# Antibody Fv mutants against a DUF1652 domain-containing protein from Pseudomonas graminis

Target, the DUF1652 domain-containing protein: MISTLELRHIIESSFLPQKCICTVNSVGTMTIQLMNPSTNQVDLTVPGIPISSLITMRAVADLVAQVREEHRLVLLSQRDSSSPLNSQG

Starting Fv, with each chain numbered sequentially: VH: EVQLVESGGGVVQPGGSLRLSCVASGFIFSAYTMNWVRQAPGKGLEWVAFVTGVENKKYYAESVRGRFTISRDDSKNTVFLQMDSLRPEDTAIYYCAKEVTGGRSGRSLPLLRHWGQGTLVTVSS VL: QSALTQPASVSGSPGQSITISCTGTTSDLGDYVTVSWYQQHPGKAPKAIIFDNSKRLSGISNRFSGSKFGNTASLTISGLQAEDEADYYCAALTNSKRWLFGGGTKVTVL

Predicted starting complex, target first:
Amino acid sequence: MISTLELRHIIESSFLPQKCICTVNSVGTMTIQLMNPSTNQVDLTVPGIPISSLITMRAVADLVAQVREEHRLVLLSQRDSSSPLNSQG
Amino acid sequence: EVQLVESGGGVVQPGGSLRLSCVASGFIFSAYTMNWVRQAPGKGLEWVAFVTGVENKKYYAESVRGRFTISRDDSKNTVFLQMDSLRPEDTAIYYCAKEVTGGRSGRSLPLLRHWGQGTLVTVSS
Amino acid sequence: QSALTQPASVSGSPGQSITISCTGTTSDLGDYVTVSWYQQHPGKAPKAIIFDNSKRLSGISNRFSGSKFGNTASLTISGLQAEDEADYYCAALTNSKRWLFGGGTKVTVL
Repeated sequence: MISTLELRHIIESSFLPQKCICTVNSVGTMTIQLMNPSTNQVDLTVPGIPISSLITMRAVADLVAQVREEHRLVLLSQRDSSSPLNSQG
Repeated sequence: EVQLVESGGGVVQPGGSLRLSCVASGFIFSAYTMNWVRQAPGKGLEWVAFVTGVENKKYYAESVRGRFTISRDDSKNTVFLQMDSLRPEDTAIYYCAKEVTGGRSGRSLPLLRHWGQGTLVTVSS
Repeated sequence: QSALTQPASVSGSPGQSITISCTGTTSDLGDYVTVSWYQQHPGKAPKAIIFDNSKRLSGISNRFSGSKFGNTASLTISGLQAEDEADYYCAALTNSKRWLFGGGTKVTVL
């Protein structure tokens, strides 16, 4: 049985070198945040993940894959809006 | 790989009932809003209902409100559509579709990203 | 009635460009409401091709482009090919938390 600490470490390590922060609340719900390595701003937040659903290696792999897909979609959507702060350069 | 498999379609008389199921795999089901979308023969797509992940909130098209009930069982990775008081105009292929829920700074990206192959419901005498 | 308005059909010759319009009311398709587009070949499930008005999903040819101005979204297919023959639907998640589809456009390649 994987501890909550080990589970968070496995998931966070799956995104290296990109910084990933996993937090688990008192009712056992995980939130995953991926940080932009250039700006250190949050690129993606995925809330609402019950850690009880992450008891197999397949479930963890599925989670990582879906987080990567949604991260790609967010990055695509950012390219048309040319963030005002980023455009000051 | 995300997979959505619908089942439970069939032939039913007007006024009858039918329950559709959609079994999901390849993602953490409980985190995602799930939709039913239908398509009558030779017609376009019509949204039917969705149920949100975590908060389990349910929304319906006016054409089905009061007759259809969407629900989910996260322990079985399954979303359901209970259809009561069926009418001939409910005849359609019913698709299950998974939304994308991630976003930056709380902004959602509305997208029906993955679709099943559908299950046929025929309402006829 | 709660459908977005699309032309019923559009046709073009191979190599040509075609555009499909998708129009709604301000309440359905106004500011901050984004459009996604779906392709459906006969006998197949719909497939998402465009999201956030103009963004192509992975694996979608750059011949497909989308835009939105005011209450009208557009899908343009350039370099029309036989495999583009399909039905195309616009959709939006409206401010009332309801999905709304267009009526669909049948694209025919002559």

All structures and binding outcomes described here were computed by a predictive model, and none was measured.

## Heavy CDR3 and the surrounding loops

The first mutant carried heavy V100L/G102D/R113L, all in CDR3. The starting Fv had no reliable placement on the target, so the old residues had no assignable contacts. The mutant scored below it and was likewise unplaced, leaving no structural explanation. The start remained the parent sequence.

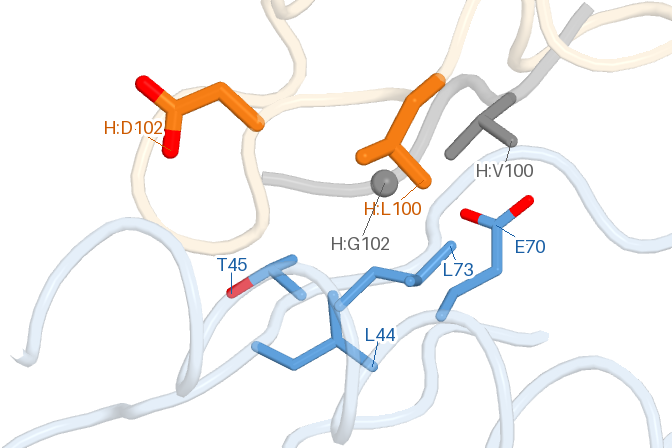
Heavy V100L/G102D near target L44, T45, E70 and L73, with old side chains in gray, new ones in orange and target residues in blue. In every panel, a dashed line is a polar contact in that particular model; the description keeps to bonds found in a majority of the models.

Heavy L111I/R113G in CDR3 was combined with light D52N in CDR2, again at positions without known partners. The combination was expected to hurt binding and was dropped. Its placement stayed uncertain, and the three effects could not be separated.

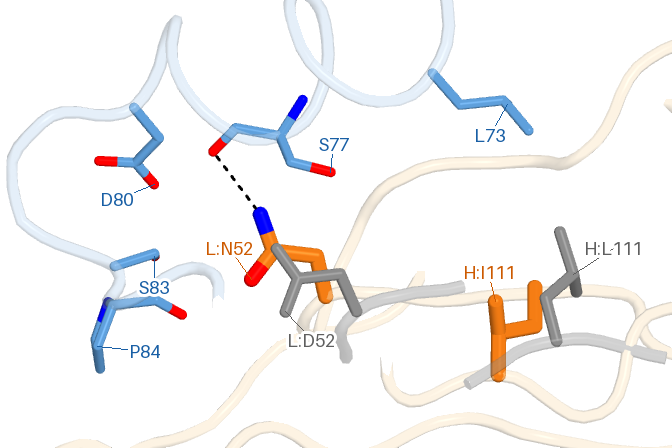
Light D52N and heavy L111I with target L73, S77, D80, S83 and P84.

Heavy G26R replaced a CDR1 glycine that also had no defined contacts. This mutant scored above the start and became the parent sequence. The Fv now took a definite pose, with heavy R26 lying against target R58 and D62 and forming a salt bridge with D62. That pairing may have helped locate the loop, despite the like charge of R58.

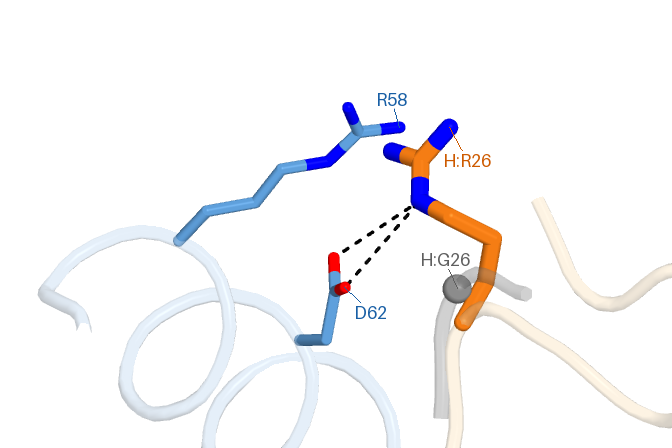
Heavy G26R beside target R58 and D62.

Heavy R104W removed a CDR3 arginine that formed a salt bridge with target D43 and a hydrogen bond to the backbone of target V42. The mutant scored about level with the parent sequence and was not kept. The tryptophan rested against target N86 instead. Either this compensated, or the arginine's polar contacts had contributed little.

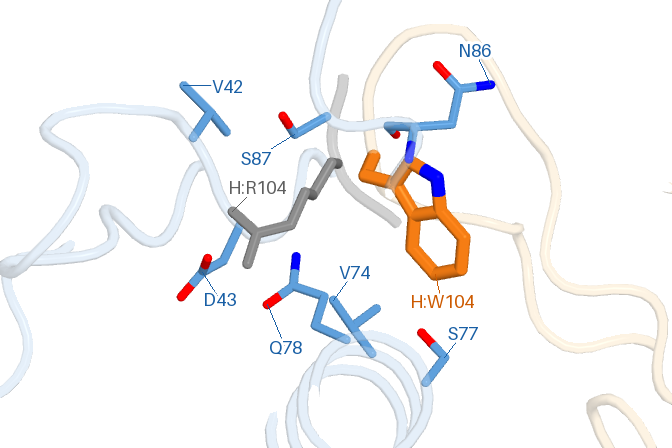
Heavy R104W among target V42, D43, V74, S77, Q78, N86 and S87.

Light L57W enlarged a CDR2 leucine that only grazed target L73. The mutation was expected to hurt, and the parent sequence stood. The model could no longer place the Fv with confidence, possibly because an indole ring was too bulky beside this helix.

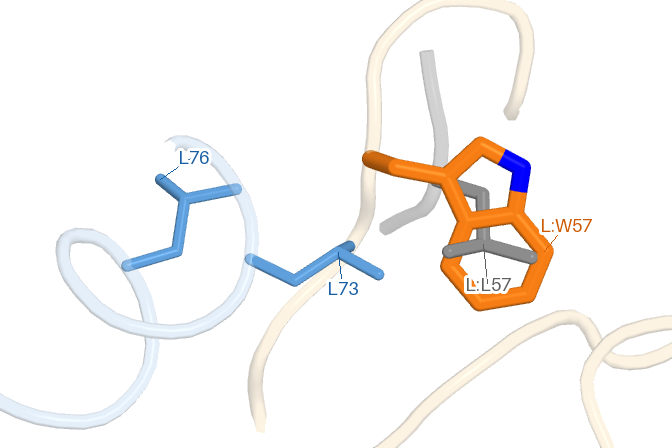
Light L57W near target L73 and L76.

Light Y32G removed a CDR1 tyrosine that had no consistent partner on the target. It was expected to make little difference and was not retained. The glycine had no partner either, suggesting that the ring was dispensable in this pose.

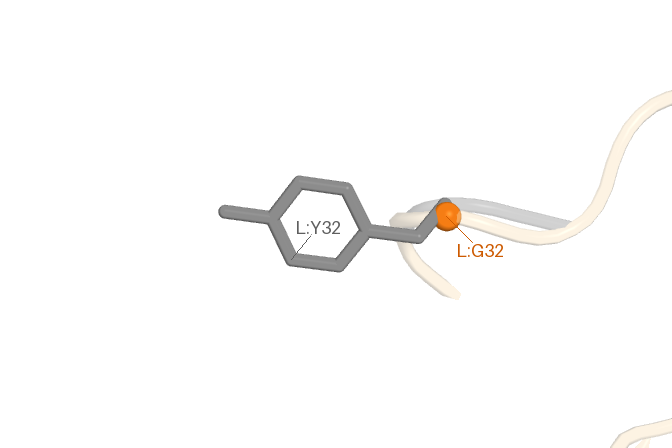
Light Y32G, with the old binder laid onto the new pose and no target residue close enough to draw.

## The heavy-chain loops at the target strand

Heavy S30K/T101A/G103T altered CDR1 and CDR3. Heavy S30 had hydrogen-bonded to the backbone of target G48, heavy T101 had bonded through its own backbone to target E70, and heavy G103 had brushed target D43, L44, T45 and V74. The mutant scored above the parent sequence and replaced it.

In a shifted pose, heavy K30 lay against target P50, heavy A101 kept the E70 bond, and heavy T103 formed a backbone-to-backbone hydrogen bond with target T45. Threonine favors extended conformations, which may have suited pairing with this strand, although no mutation was isolated. Packing was also redistributed: heavy I28 reached target A59, while light F51 left target L76.

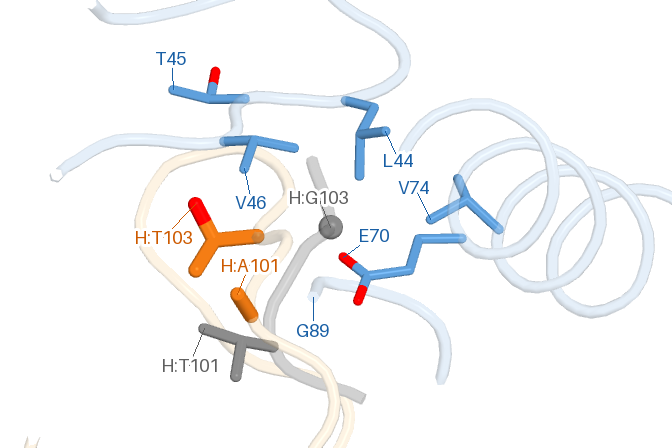
Heavy G103T/T101A with target L44, T45, V46, E70, V74 and G89.

Heavy S108L changed a CDR3 serine with no persistent target contact. It scored far below the parent sequence and was discarded. The leucine found no partner, but the pose moved, separating heavy I28 from target A59 and returning light F51 to target L76. Direct contacts did not explain the drop, and the larger side chain may have disturbed the loop.

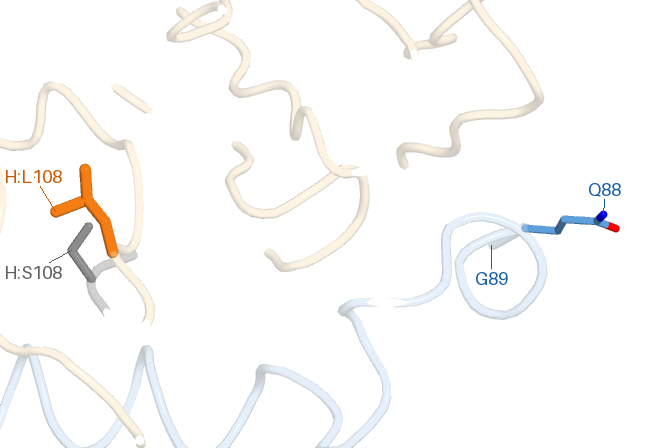
Heavy S108L near target Q88 and G89.

Heavy K30R/T103S was paired with light T34N. Heavy K30 had touched target P50, heavy T103 had paired with target T45, and light T34 had been free of lasting contacts. The set was expected to hurt considerably and was not adopted.

Heavy S103 preserved the backbone bond, but heavy R30 only skimmed target T29 and G48, and light N34 just reached target P84. As the pose shifted, heavy I28 traded target L54 and A59 for I49, and heavy V54 left target G48. The backbone bond alone was apparently not enough to hold the arrangement.

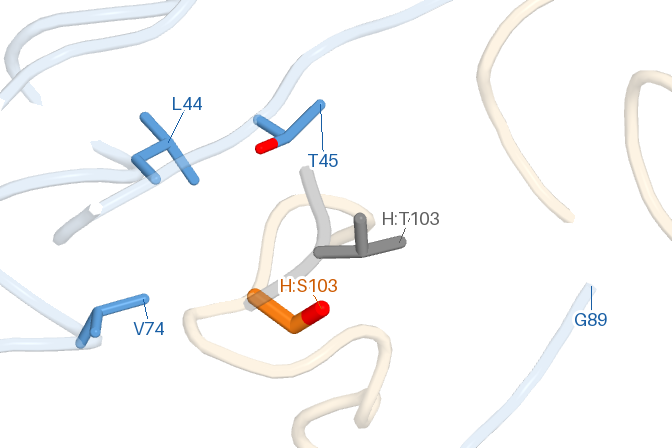
Heavy T103S with target L44, T45, V74 and G89.

## Contacts along the target helices

Light D52L replaced a CDR2 aspartate that hydrogen-bonded to target S77. The mutant fell far below the parent sequence, which was retained. No dependable pose remained. Leucine cannot accept a side-chain hydrogen bond, so this site probably needed a polar group.

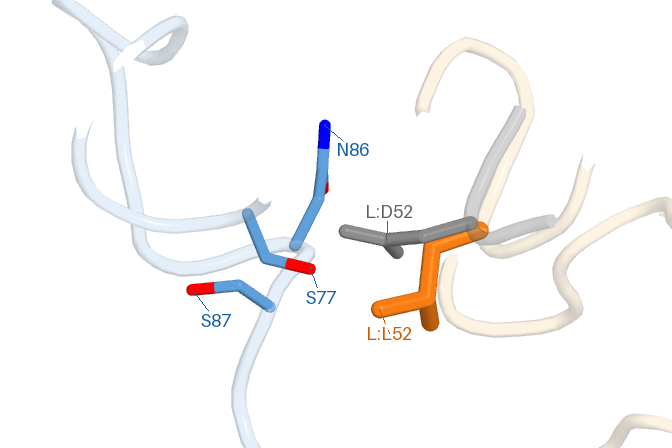
Light D52L laid onto the earlier design's pose, with target S77, N86 and S87.

In heavy Y32L/G106N/S108R, the original tyrosine had lightly touched target Q66 and E70, while the other two residues had no steady partners. A large loss of binding was expected, and the mutations were dropped. Of the new residues, only heavy R108 reached the target, grazing S77 and S81. The pose changed, breaking the hydrogen bonds from heavy K98 to target Q66 and from heavy T103 to target T45. These indirect losses plausibly contributed.

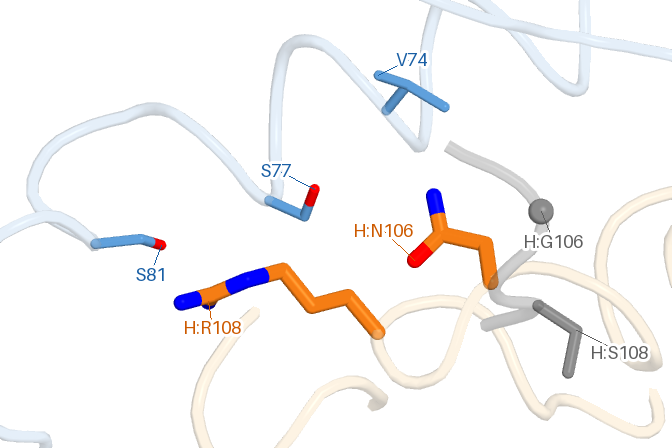
Heavy S108R/G106N with target V74, S77 and S81, the old binder laid onto the new pose.

Heavy R26G restored the starting glycine. By this stage, the arginine's only notable interaction was its proximity to the like-charged target R58. The reversion scored far below the parent sequence, so the arginine stayed. The glycine made marginal contact with target D62 and Q66 in an altered pose. The arginine thus appeared to matter more than its contacts indicated, perhaps by orienting CDR1.

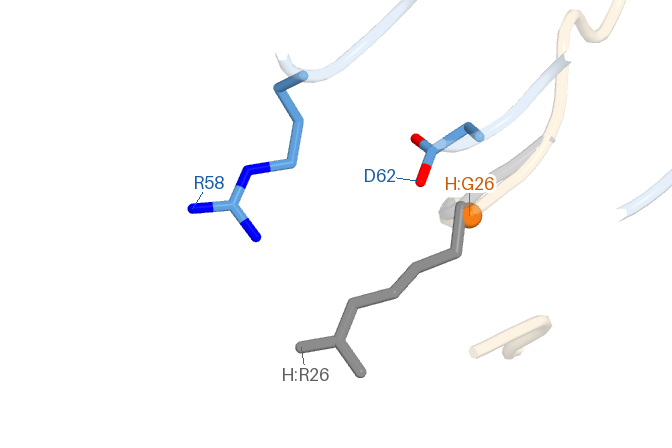
Heavy R26G beside target R58 and D62.

Heavy G102I was combined with light T34S/W99V. The glycine's backbone had hydrogen-bonded to target E70, and neither light residue had engaged the target consistently. The mutant was expected to hurt substantially and was set aside. It could not be placed reliably. A branched side chain may have crowded the backbone approach to E70, though the light-chain mutations could also have been responsible.

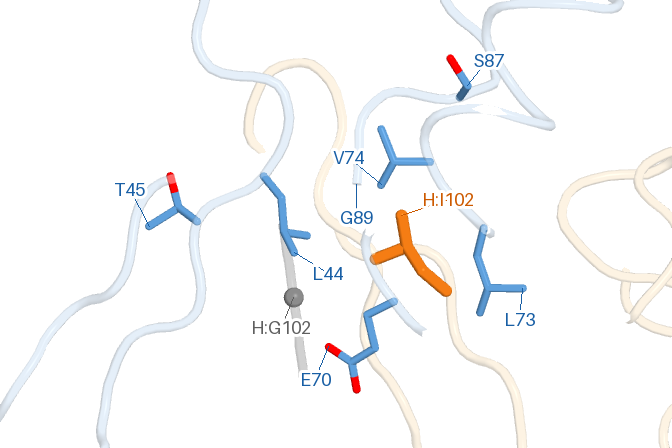
Heavy G102I laid onto the earlier design's pose, with target L44, T45, E70, L73, V74, S87 and G89.

Heavy V100L, now on its own, lengthened a valine that sat against target E70. It was expected to help and gave the next parent sequence. The leucine kept that contact and extended to target L73, a likely hydrophobic gain. With the accompanying shift, salt bridges formed between heavy R26 and target D62 and between light K55 and target D80. The same mutation had scored below the start in the first mutant, where its companions and background differed.

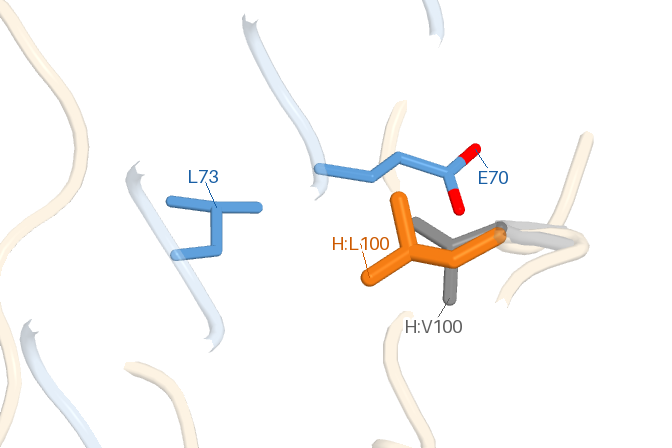
Heavy V100L with target E70 and L73.

Heavy A31G/L100Y was joined with light K55V. Heavy A31 had skirted target P47, G48 and I49, and heavy L100 had covered target E70 and L73. Light K55 had lain along target L76, S77 and D80, pairing with the last by charge. The mutant ranked far below the parent sequence and went no further. Its pose was unresolved, so crowding by the tyrosine and loss of the salt bridge were only candidate causes.

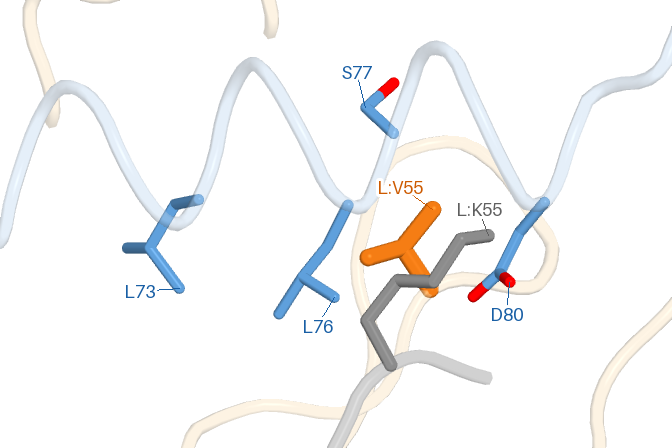
Light K55V with target L73, L76, S77 and D80.

## The flanks of heavy CDR3

Heavy E99P/S108T and light T34S changed three residues that lacked steady target contacts. Together they were expected to help, and all were carried forward. Only heavy T108 touched the target, slightly, at S87, while neighboring heavy L109 gained packing against target S77. Proline restricts the backbone and may have preorganized CDR3, but the individual contributions were unknown.

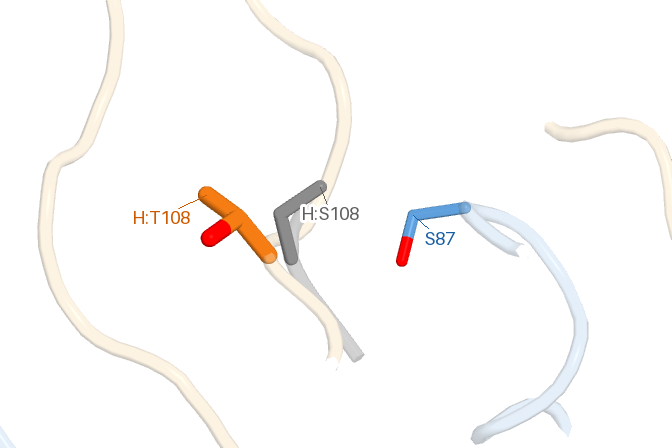
Heavy S108T near target S87.

Heavy K98T was combined with light Y32Q/K55V. Heavy K98 had hydrogen-bonded to target Q66, light Y32 had by now formed a backbone bond with target N86, and light K55 had kept its packing and its salt bridge with target D80. The mutant scored far below the parent sequence and was not kept.

All three polar interactions disappeared, although light V55 still touched target L76 and D80. New hydrogen bonds from heavy Y32 to target Q66 and from light W99 to target Q88 apparently did not compensate.

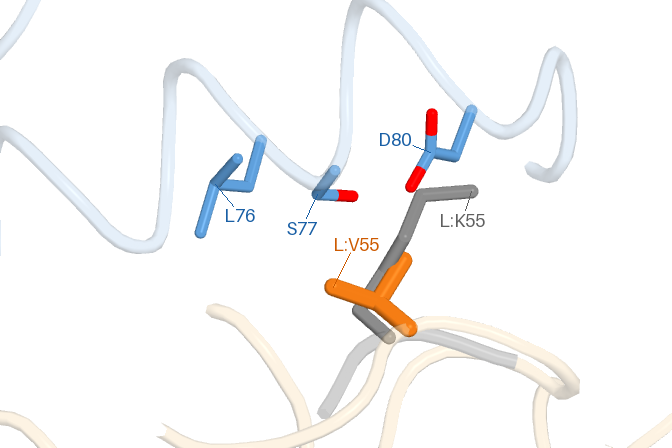
Light K55V with target L76, S77 and D80.

Heavy L109M replaced a leucine that packed against target V74 and S77. It was expected to hurt markedly, leaving the parent sequence unchanged. The methionine made only glancing contact with target S77 and Q88. Other packing rearranged, and heavy K98 lost its bond to target Q66. Branched leucine probably fitted this helical surface better than a flexible, linear side chain.

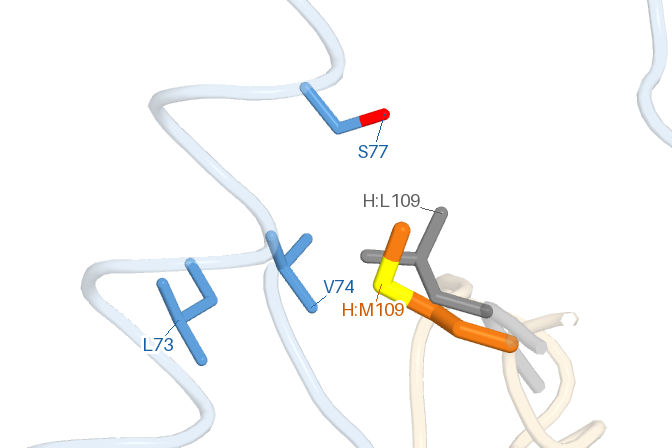
Heavy L109M with target L73, V74 and S77.

## The assembled interface

The best design carried heavy G26R/S30K/E99P/V100L/T101A/G103T/S108T and light T34S. It scored far above the start and had a confidently predicted interface.

Final sequence: VH: EVQLVESGGGVVQPGGSLRLSCVASRFIFKAYTMNWVRQAPGKGLEWVAFVTGVENKKYYAESVRGRFTISRDDSKNTVFLQMDSLRPEDTAIYYCAKPLAGTRSGRTLPLLRHWGQGTLVTVSS VL: QSALTQPASVSGSPGQSITISCTGTTSDLGDYVSVSWYQQHPGKAPKAIIFDNSKRLSGISNRFSGSKFGNTASLTISGLQAEDEADYYCAALTNSKRWLFGGGTKVTVL

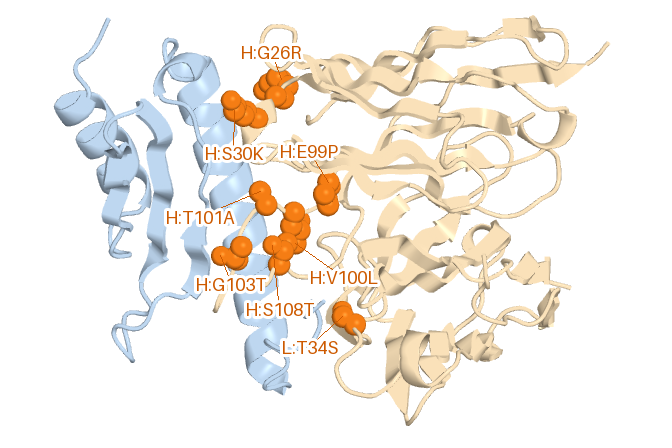
The final complex, with the target in pale blue, the binder in pale orange and side chains that differ from the start as orange spheres.

The predictions favored a binder that followed the target's helical surface from R58 to D80. Single mutations supported arginine at heavy 26 near target D62, leucine at heavy 100 against target E70 and L73, leucine at heavy 109 against target V74 and S77, and aspartate at light 52 facing target S77.

Lysines at heavy 98 and light 55, meeting target Q66 and D80, were supported only by combined mutants. The same held for the small residues at heavy 101 and 102, whose backbones bonded to target E70, and for threonine at heavy 103 along target T45. The modelled interface also included hydrophobic packing by heavy I28 and light F51, and a salt bridge from heavy R113 to target E69.

The predictions disfavored glycine at heavy 26, methionine at heavy 109, leucine at light 52 and tryptophan at light 57. They also favored keeping heavy 108 small and polar, even though it scarcely touched the target.